Nanobody substitutions against a Bryobacterales cupin

The surface in question lies on a cupin from Bryobacterales, where several beta strands meet their neighbouring loops. The strands present a mix of hydrophobic, polar and positively charged side chains, while the loops are rich in small residues.

Target sequence: MSEIIVRNLLEHGQVPESSILSSTLQNDEFSKFILFRFAAGQELSAHTAPFPATLYFVSGDADLRLGDEQHQAAPGTWAYMPANLVHGIKARTEVVMLLTMLKGAKSGA

Starting nanobody sequence: QVQLQESGGGLVQAGGSLRLSCAASGSILSKYSVTWYRQAPGKQREWVATMFPYGDTVYASSVEGRFTLSRDNAKNTVYLQMNSLKPEDTAVYYCNLPDYKGEYWGQGTQVTVSS

A model of the two together, with the target as the first chain:
Amino acid sequence: MSEIIVRNLLEHGQVPESSILSSTLQNDEFSKFILFRFAAGQELSAHTAPFPATLYFVSGDADLRLGDEQHQAAPGTWAYMPANLVHGIKARTEVVMLLTMLKGAKSGA
Amino acid sequence: QVQLQESGGGLVQAGGSLRLSCAASGSILSKYSVTWYRQAPGKQREWVATMFPYGDTVYASSVEGRFTLSRDNAKNTVYLQMNSLKPEDTAVYYCNLPDYKGEYWGQGTQVTVSS
Repeated sequence: MSEIIVRNLLEHGQVPESSILSSTLQNDEFSKFILFRFAAGQELSAHTAPFPATLYFVSGDADLRLGDEQHQAAPGTWAYMPANLVHGIKARTEVVMLLTMLKGAKSGA
Repeated sequence: QVQLQESGGGLVQAGGSLRLSCAASGSILSKYSVTWYRQAPGKQREWVATMFPYGDTVYASSVEGRFTLSRDNAKNTVYLQMNSLKPEDTAVYYCNLPDYKGEYWGQGTQVTVSS
């Protein structure tokens, strides 16, 4: 059973000093939302996910690998990734990024 | 070449629990997604659960709430805790690193859930 959640992602709390912190905002049968906070210079190396997903950069600047493409991400950058696309993120500054996984469950609404 | 070995399967009554292990020959489980699949006789292999390199987990809807992934980096092992097992969970279970060598499949570990 899903609950109503309202969050201001600009009020994300402390970015870690020298690591990456991930926080689950919501998880149900339809989707999972994770807020990532990167210290400057931290990298989430190339990997895949079994669901389609989006990345949304709330703050900071990063280098973004999406398959064979390289992009520079900044606040407001939004990216859609199909399932199983290799992707990686390297923070140039402190970064706050929202990950949304789309699990493909059918909606009852 | 990294070697993965599944273990922990067995025969269990419905409602019971098992813990499967996916052990690696090196310190790679924190670098790649570790994914469990299962295959029942006469069916296609289906995705069960994934642990991402950053430690978060996702599950197929058929097992969410009943199965839990965990990782012990010192032992280079990922565990799949399976609770509230149903006869429909009967299958050979495999672990795999799709980000690394997704074509490699071991022998798997048999889980049989009796009604």

Nothing here is measured in a lab: structures and outcomes alike are computer predictions. Residues are numbered sequentially along each chain, not by an antibody scheme. Each mutant is made from and compared with the template, meaning the best design so far.

1. Q: Asp56 lies in the binder's CDR2. The starting design cannot be placed reliably on the target, so this residue's contacts are unknown. Any binding penalty from D56T?
A: None is predicted, and no bonus either, so the template stays. The mutant's placement is also uncertain, and the result says little about what this position prefers.

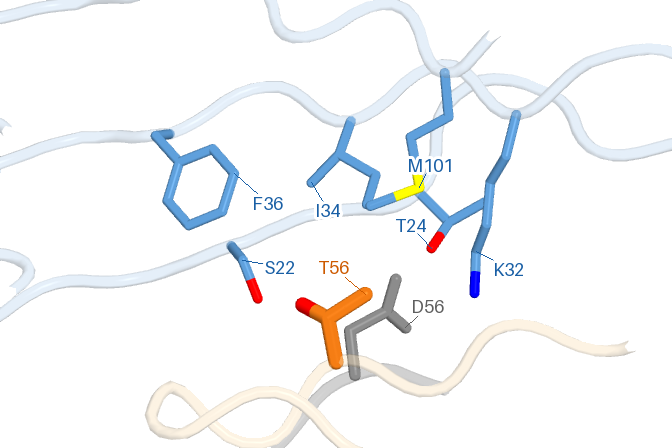
D56T, with the old side chain in gray, the new one in orange and target residues, including Lys32, Ile34 and Phe36, in blue. The close-ups each come from a single predicted structure, whose polar contacts are dashed; some don't hold up in repeat predictions, and the text doesn't count them.

2. Q: Binder Phe52, also in CDR2, likewise has no contacts that can be trusted. Could F52L weaken the interaction with the target?
A: Yes, the prediction is weaker binding, and Phe52 stays. Leucine is hydrophobic too, but smaller and without a flat ring. With neither design reliably placed, no particular contact can be blamed.

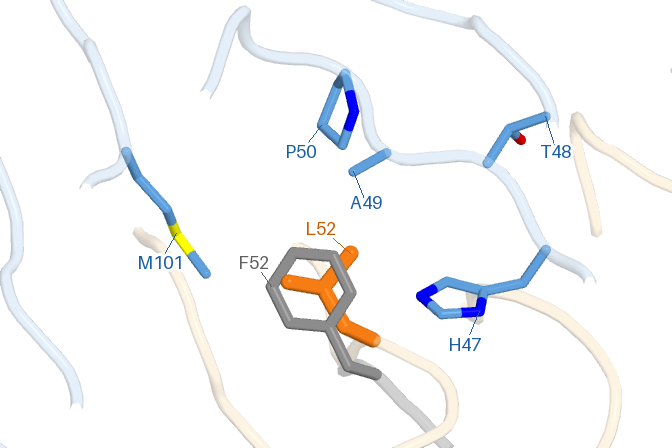
F52L with target residues His47, Thr48, Ala49, Pro50 and Met101.

3. Q: Pro98 sits in the binder's CDR3, with no dependable target partner. Give me a call on P98T: keep, cut, or indifferent?
A: Keep; predicted binding improves greatly, and this mutant becomes the template. The nanobody now takes a well-defined position, with Thr98 against target Thr48 and Val86. Replacing proline frees the backbone and restores its amide hydrogen, so the gain may come from loop shape as well as from threonine's own packing.

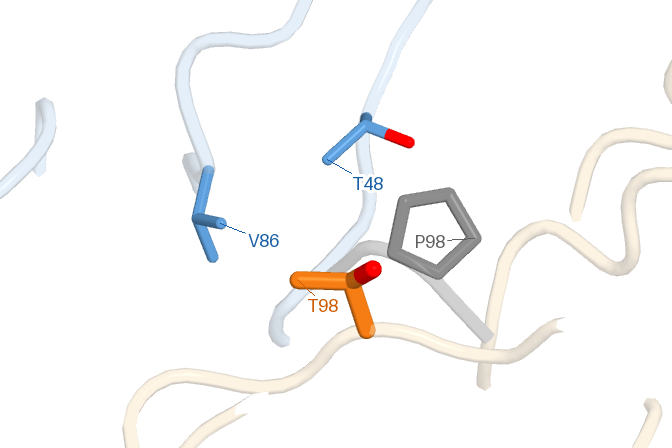
P98T with target Thr48 and Val86, the earlier binder superimposed on the mutant's pose.

4. Q: In the new template, CDR3 residue Tyr100 rests against target Ala46, Arg65, Val86 and His87 and hydrogen-bonds to the backbone of Gly88. Any binding penalty from Y100L?
A: Yes, a penalty is predicted, and Tyr100 stays. Leucine reaches only Ala46 and Arg65. Binder Tyr32 also loses target Ala46, while binder Phe52 and Val58 lose target Pro50. A shorter side chain with no hydroxyl probably cannot anchor the loop in the same way.

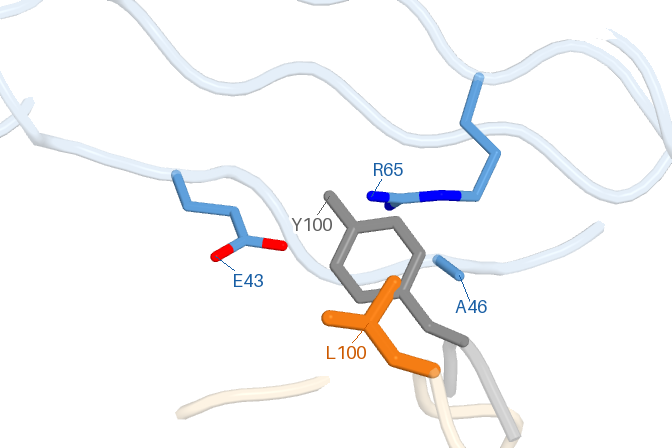
Y100L with target Glu43, Ala46 and Arg65, the earlier binder superimposed on the mutant's pose.

5. Q: Binder Tyr100 still spans target Ala46, Arg65, Val86 and His87, with its bond to Gly88. Could Y100T weaken the interaction?
A: Yes, it likely does, according to the prediction, and it is dropped. Threonine only grazes Ala46 and Arg65, and binder Phe52 and Val58 again come away from target Pro50. Threonine has a hydroxyl, but apparently on too short a side chain to reach Gly88.

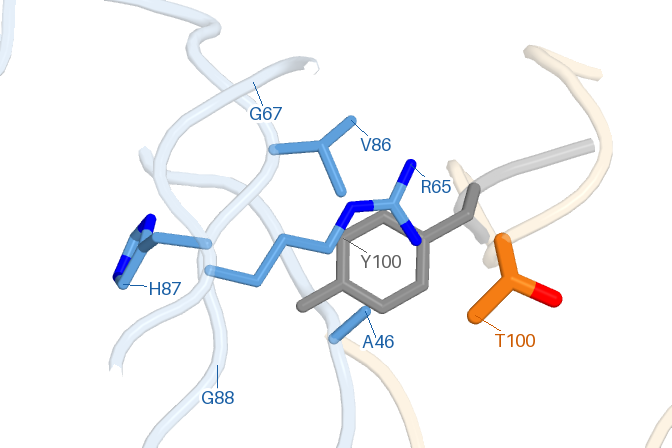
Y100T with target Ala46, Arg65, Val86, His87 and Gly88.

6. Q: Binder Tyr32, in CDR1, leans on target Ala46. What is the call on Y32H: keep, cut, or indifferent?
A: Keep; modelled binding is far better, and Y32H joins P98T in the template. His32 retains the packing and adds a hydrogen bond to the backbone of Ala46, although binder Val58 loses touch with target Met101. The compact ring probably puts a nitrogen where the target loop's exposed backbone can pair with it.

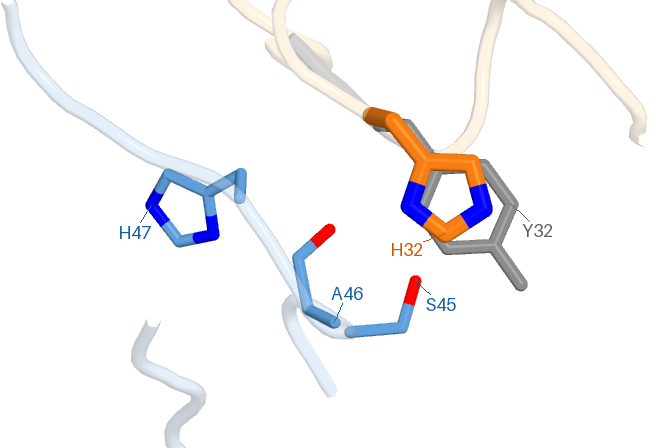
Y32H with target Ser45, Ala46 and His47.

7. Q: With His32 in place, binder Tyr100 keeps its contacts with target Ala46, Arg65, Val86, His87 and Gly88. Any binding penalty from Y100L in this setting?
A: Yes, a large predicted penalty, so the template is unchanged. Leucine again holds only Ala46 and Arg65. In CDR1, His32 stops packing against target Ala46, and Ser33 against target Thr48, which suggests that the tyrosine also helps seat the neighbouring loop.

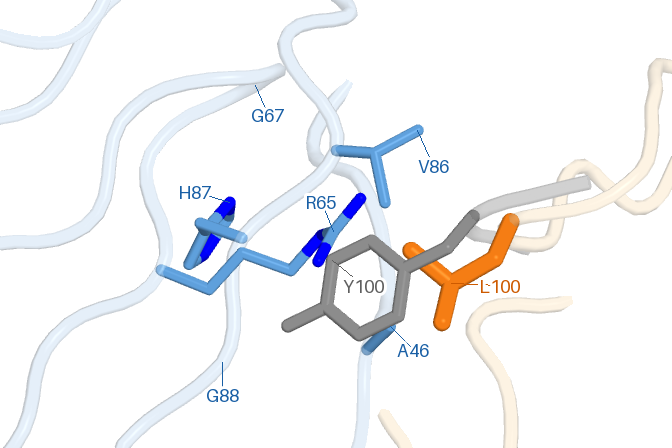
Y100L with target Ala46, Arg65, Val86, His87 and Gly88.

8. Q: Binder Phe52 now nestles against target Ala49, Pro50 and Met101. Could F52Y weaken the interaction?
A: Yes, it is expected to weaken it greatly, and Phe52 stays. Tyrosine touches the same residues, while binder Ser33 loses its packing against target Thr48. The added hydroxyl may be costly to bury among these nonpolar side chains, though the contacts alone do not establish that.

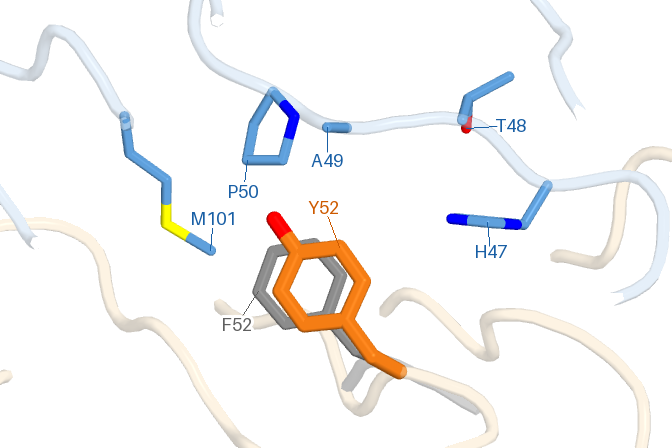
F52Y with target His47, Thr48, Ala49, Pro50 and Met101.

9. Q: Binder Tyr54, in CDR2, lies against target Phe36 and Leu44. Give me a call on Y54W: keep, cut, or indifferent?
A: Keep; predicted binding improves, and the template now carries P98T, Y32H and Y54W. Trp54 holds the old contacts and extends to target Ile34 and Leu99. Its larger ring system probably covers this hydrophobic patch on the strands more fully.

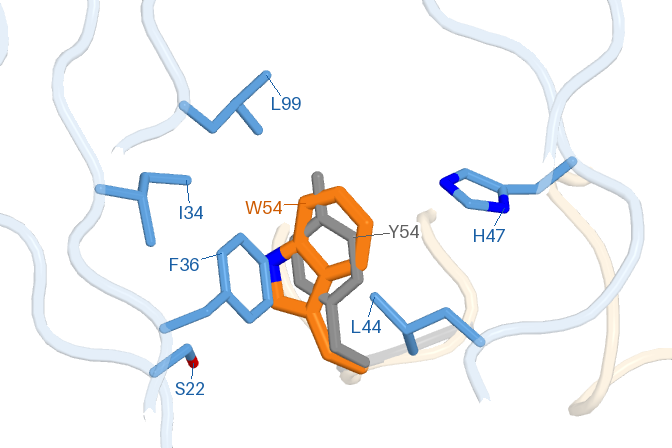
Y54W with target Ile34, Phe36, Leu44 and Leu99.

10. Q: Binder Tyr100 continues to meet target Ala46, Arg65, Val86 and His87 and to bond with Gly88. Any binding penalty from Y100K?
A: Yes, the computed penalty is large, and the mutant is set aside. Lysine merely brushes Ala46 and Arg65, perhaps because it lacks the ring and brings a positive charge near the arginine. Packing shifts elsewhere too. Binder Phe52, Trp54 and Val58 gain target Phe51, Met101 and Lys103, respectively, while binder His32, Ser33 and Phe52 lose their packing with target Ala46, Thr48 and Pro50.

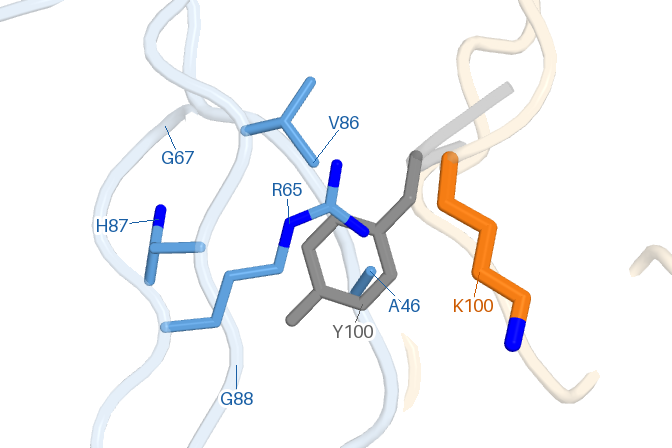
Y100K with target Ala46, Arg65, Val86, His87 and Gly88.

11. Q: With Trp54 nearby, binder Phe52 still contacts target Ala49, Pro50 and Met101. Could F52Y weaken the interaction on this template?
A: Yes, modelled binding is weaker, so the template stands. The ring again keeps its partners, but this time the backbone of binder Thr57 loses a hydrogen bond to target Lys32. Both F52Y mutants fit the idea that the hydroxyl is awkward to accommodate here.

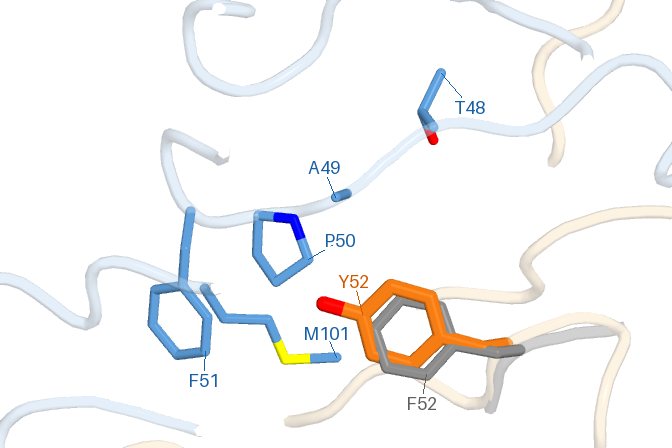
F52Y with target Thr48, Ala49, Pro50, Phe51 and Met101.

12. Q: Binder Tyr100 combines packing against target Ala46, Arg65, Val86 and His87 with its hydrogen bond to Gly88. Is Y100M a keep, a cut, or indifferent?
A: Cut; predicted binding is far worse. Methionine reaches all the same packing partners but makes no bond to Gly88. Touching those residues thus seems insufficient, and the hydrogen bond, the rigid aromatic ring or both probably matter.

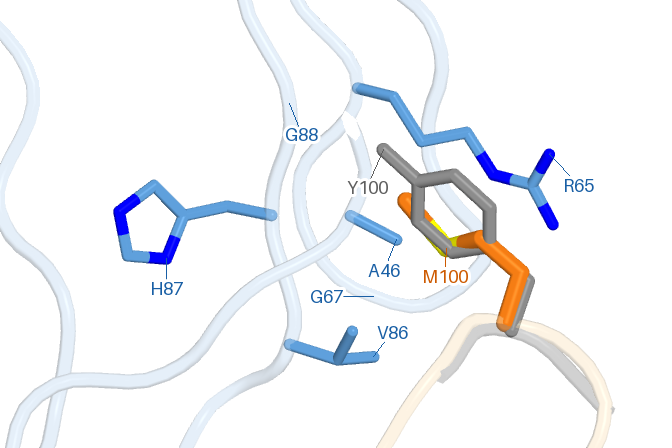
Y100M with target Ala46, Arg65, Val86, His87 and Gly88.

13. Q: Binder Tyr100 remains in contact with target Ala46, Arg65, Val86, His87 and Gly88. Any binding penalty from Y100L now that the template has Trp54?
A: Yes, a large one is predicted, and Tyr100 stays. Leucine reaches Val86 this time, as well as Ala46 and Arg65, but misses His87 and Gly88. Binder His32 also loses its packing against Ala46. Broader contact in CDR2 does not appear to make the tyrosine dispensable.

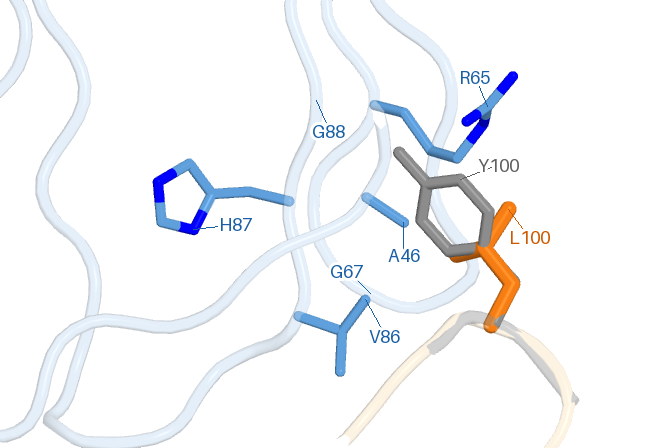
Y100L with target Ala46, Arg65, Val86, His87 and Gly88.

14. Q: Binder Thr57, in CDR2, hydrogen-bonds through its backbone to target Lys32. Could T57S weaken the interaction?
A: Unlikely; binding is predicted to stay similar, and the template keeps Thr57. Serine, which lacks threonine's methyl group, makes only glancing contact with Lys32. Neither the methyl nor that hydrogen bond seems to contribute much.

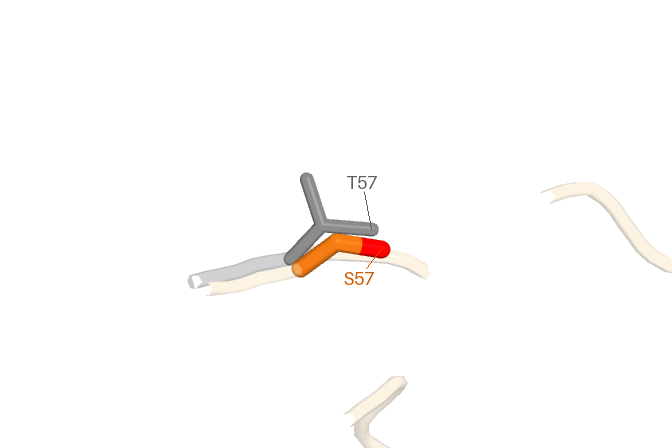
T57S, with no target residue near enough to be drawn.

15. Q: Binder Asp99, in CDR3, only skims target Ala46 and Val86. Give me a call on D99N: keep, cut, or indifferent?
A: Cut; computed binding worsens sharply. Asparagine makes the same faint contacts, but neighbouring binder Thr98 loses its packing against Val86. Direct contact does not explain so large a drop. Aspartate's charge or hydrogen-bonding pattern may help hold CDR3 in shape.

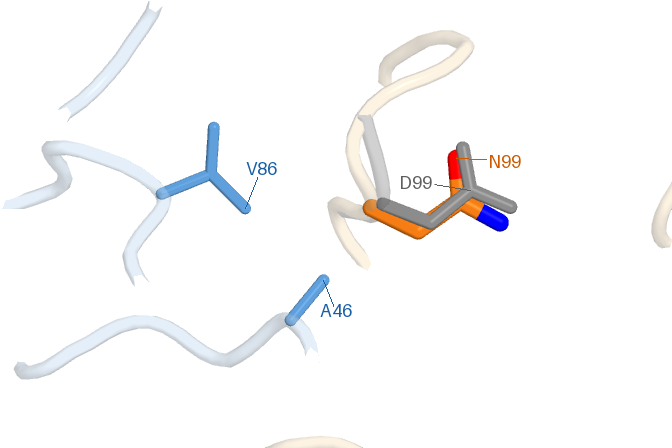
D99N with target Ala46 and Val86.

16. Q: Binder Lys31, in CDR1, uses its backbone to hydrogen-bond with target Ser45. Any binding penalty from K31R?
A: Yes, a penalty is predicted, so Lys31 stays. Arginine preserves both the bond and the positive charge, and the contacts offer no explanation for the difference.

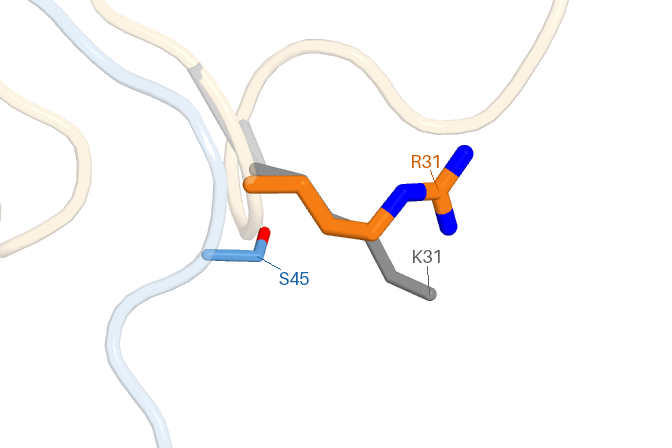
K31R with target Ser45.

17. Q: Binder Asp99 still makes only light contact with target Ala46 and Val86. Could D99T weaken the interaction?
A: Yes, weaker binding is expected, and Asp99 stays. Threonine touches the same residues just as lightly, leaving the cause unclear. Like asparagine, it removes the negative charge, which hints that the carboxylate has a role beyond direct contact.

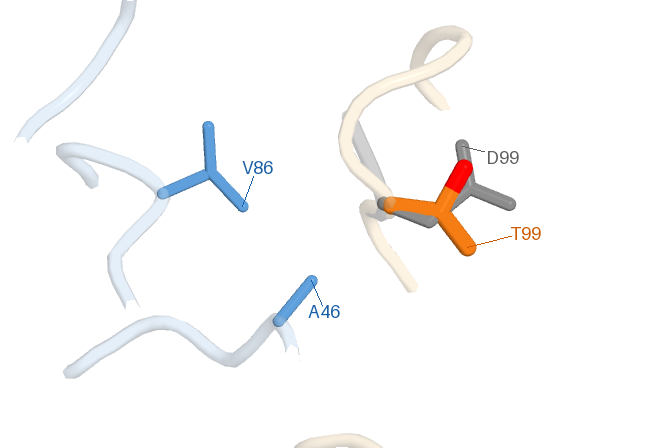
D99T with target Ala46 and Val86.

The best design overall carries Y32H, Y54W and P98T. It is predicted to bind far better than the starting nanobody, and its interface is modelled with confidence.

Final sequence: QVQLQESGGGLVQAGGSLRLSCAASGSILSKHSVTWYRQAPGKQREWVATMFPWGDTVYASSVEGRFTLSRDNAKNTVYLQMNSLKPEDTAVYYCNLTDYKGEYWGQGTQVTVSS

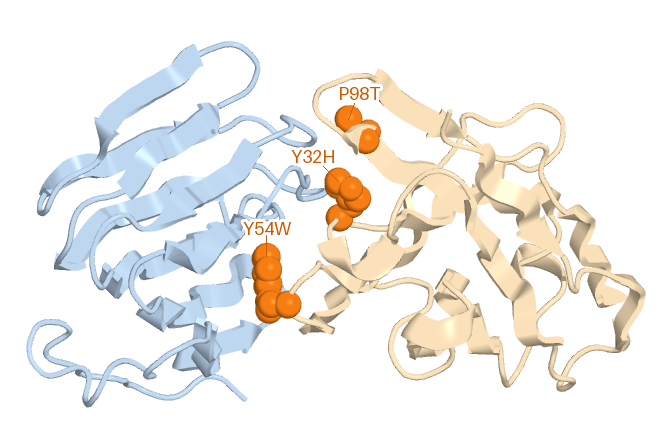
The whole final complex, with the target in pale blue, the binder in pale orange and the side chains changed by Y32H, Y54W and P98T as orange spheres.

The predictions favor a binder that covers this cupin's hydrophobic patches and hydrogen-bonds to its exposed backbone. In CDR2, that means a large aromatic at position 54, where tryptophan covers target Ile34, Phe36, Leu44 and Leu99. It also means a ring without a hydroxyl at position 52, where phenylalanine meets target Ala49, Pro50 and Met101. Binder Thr50, Val58 and framework Trp47 add packing around target Pro50, and binder Pro53 meets target His47, though none of these is varied.

In CDR1, the predictions favor histidine at position 32, bonding to the backbone of target Ala46, alongside the bonds from binder Lys31 to target Ser45 and from binder Ser33 to target Thr48. In CDR3, they favor threonine at 98, aspartate at 99 and tyrosine at 100, which both packs broadly and reaches the backbone of target Gly88. Binder Asp56 forms a salt bridge with target Lys32 in the final model, but its value is uncertain because its only substitution comes before the binder is reliably placed.

The predictions argue against proline at binder position 98, leucine or tyrosine at 52, and leucine, threonine, lysine or methionine at 100. They also disfavor K31R, D99N and D99T, so even a mild-looking substitution that preserves a residue's own contacts can cost predicted binding.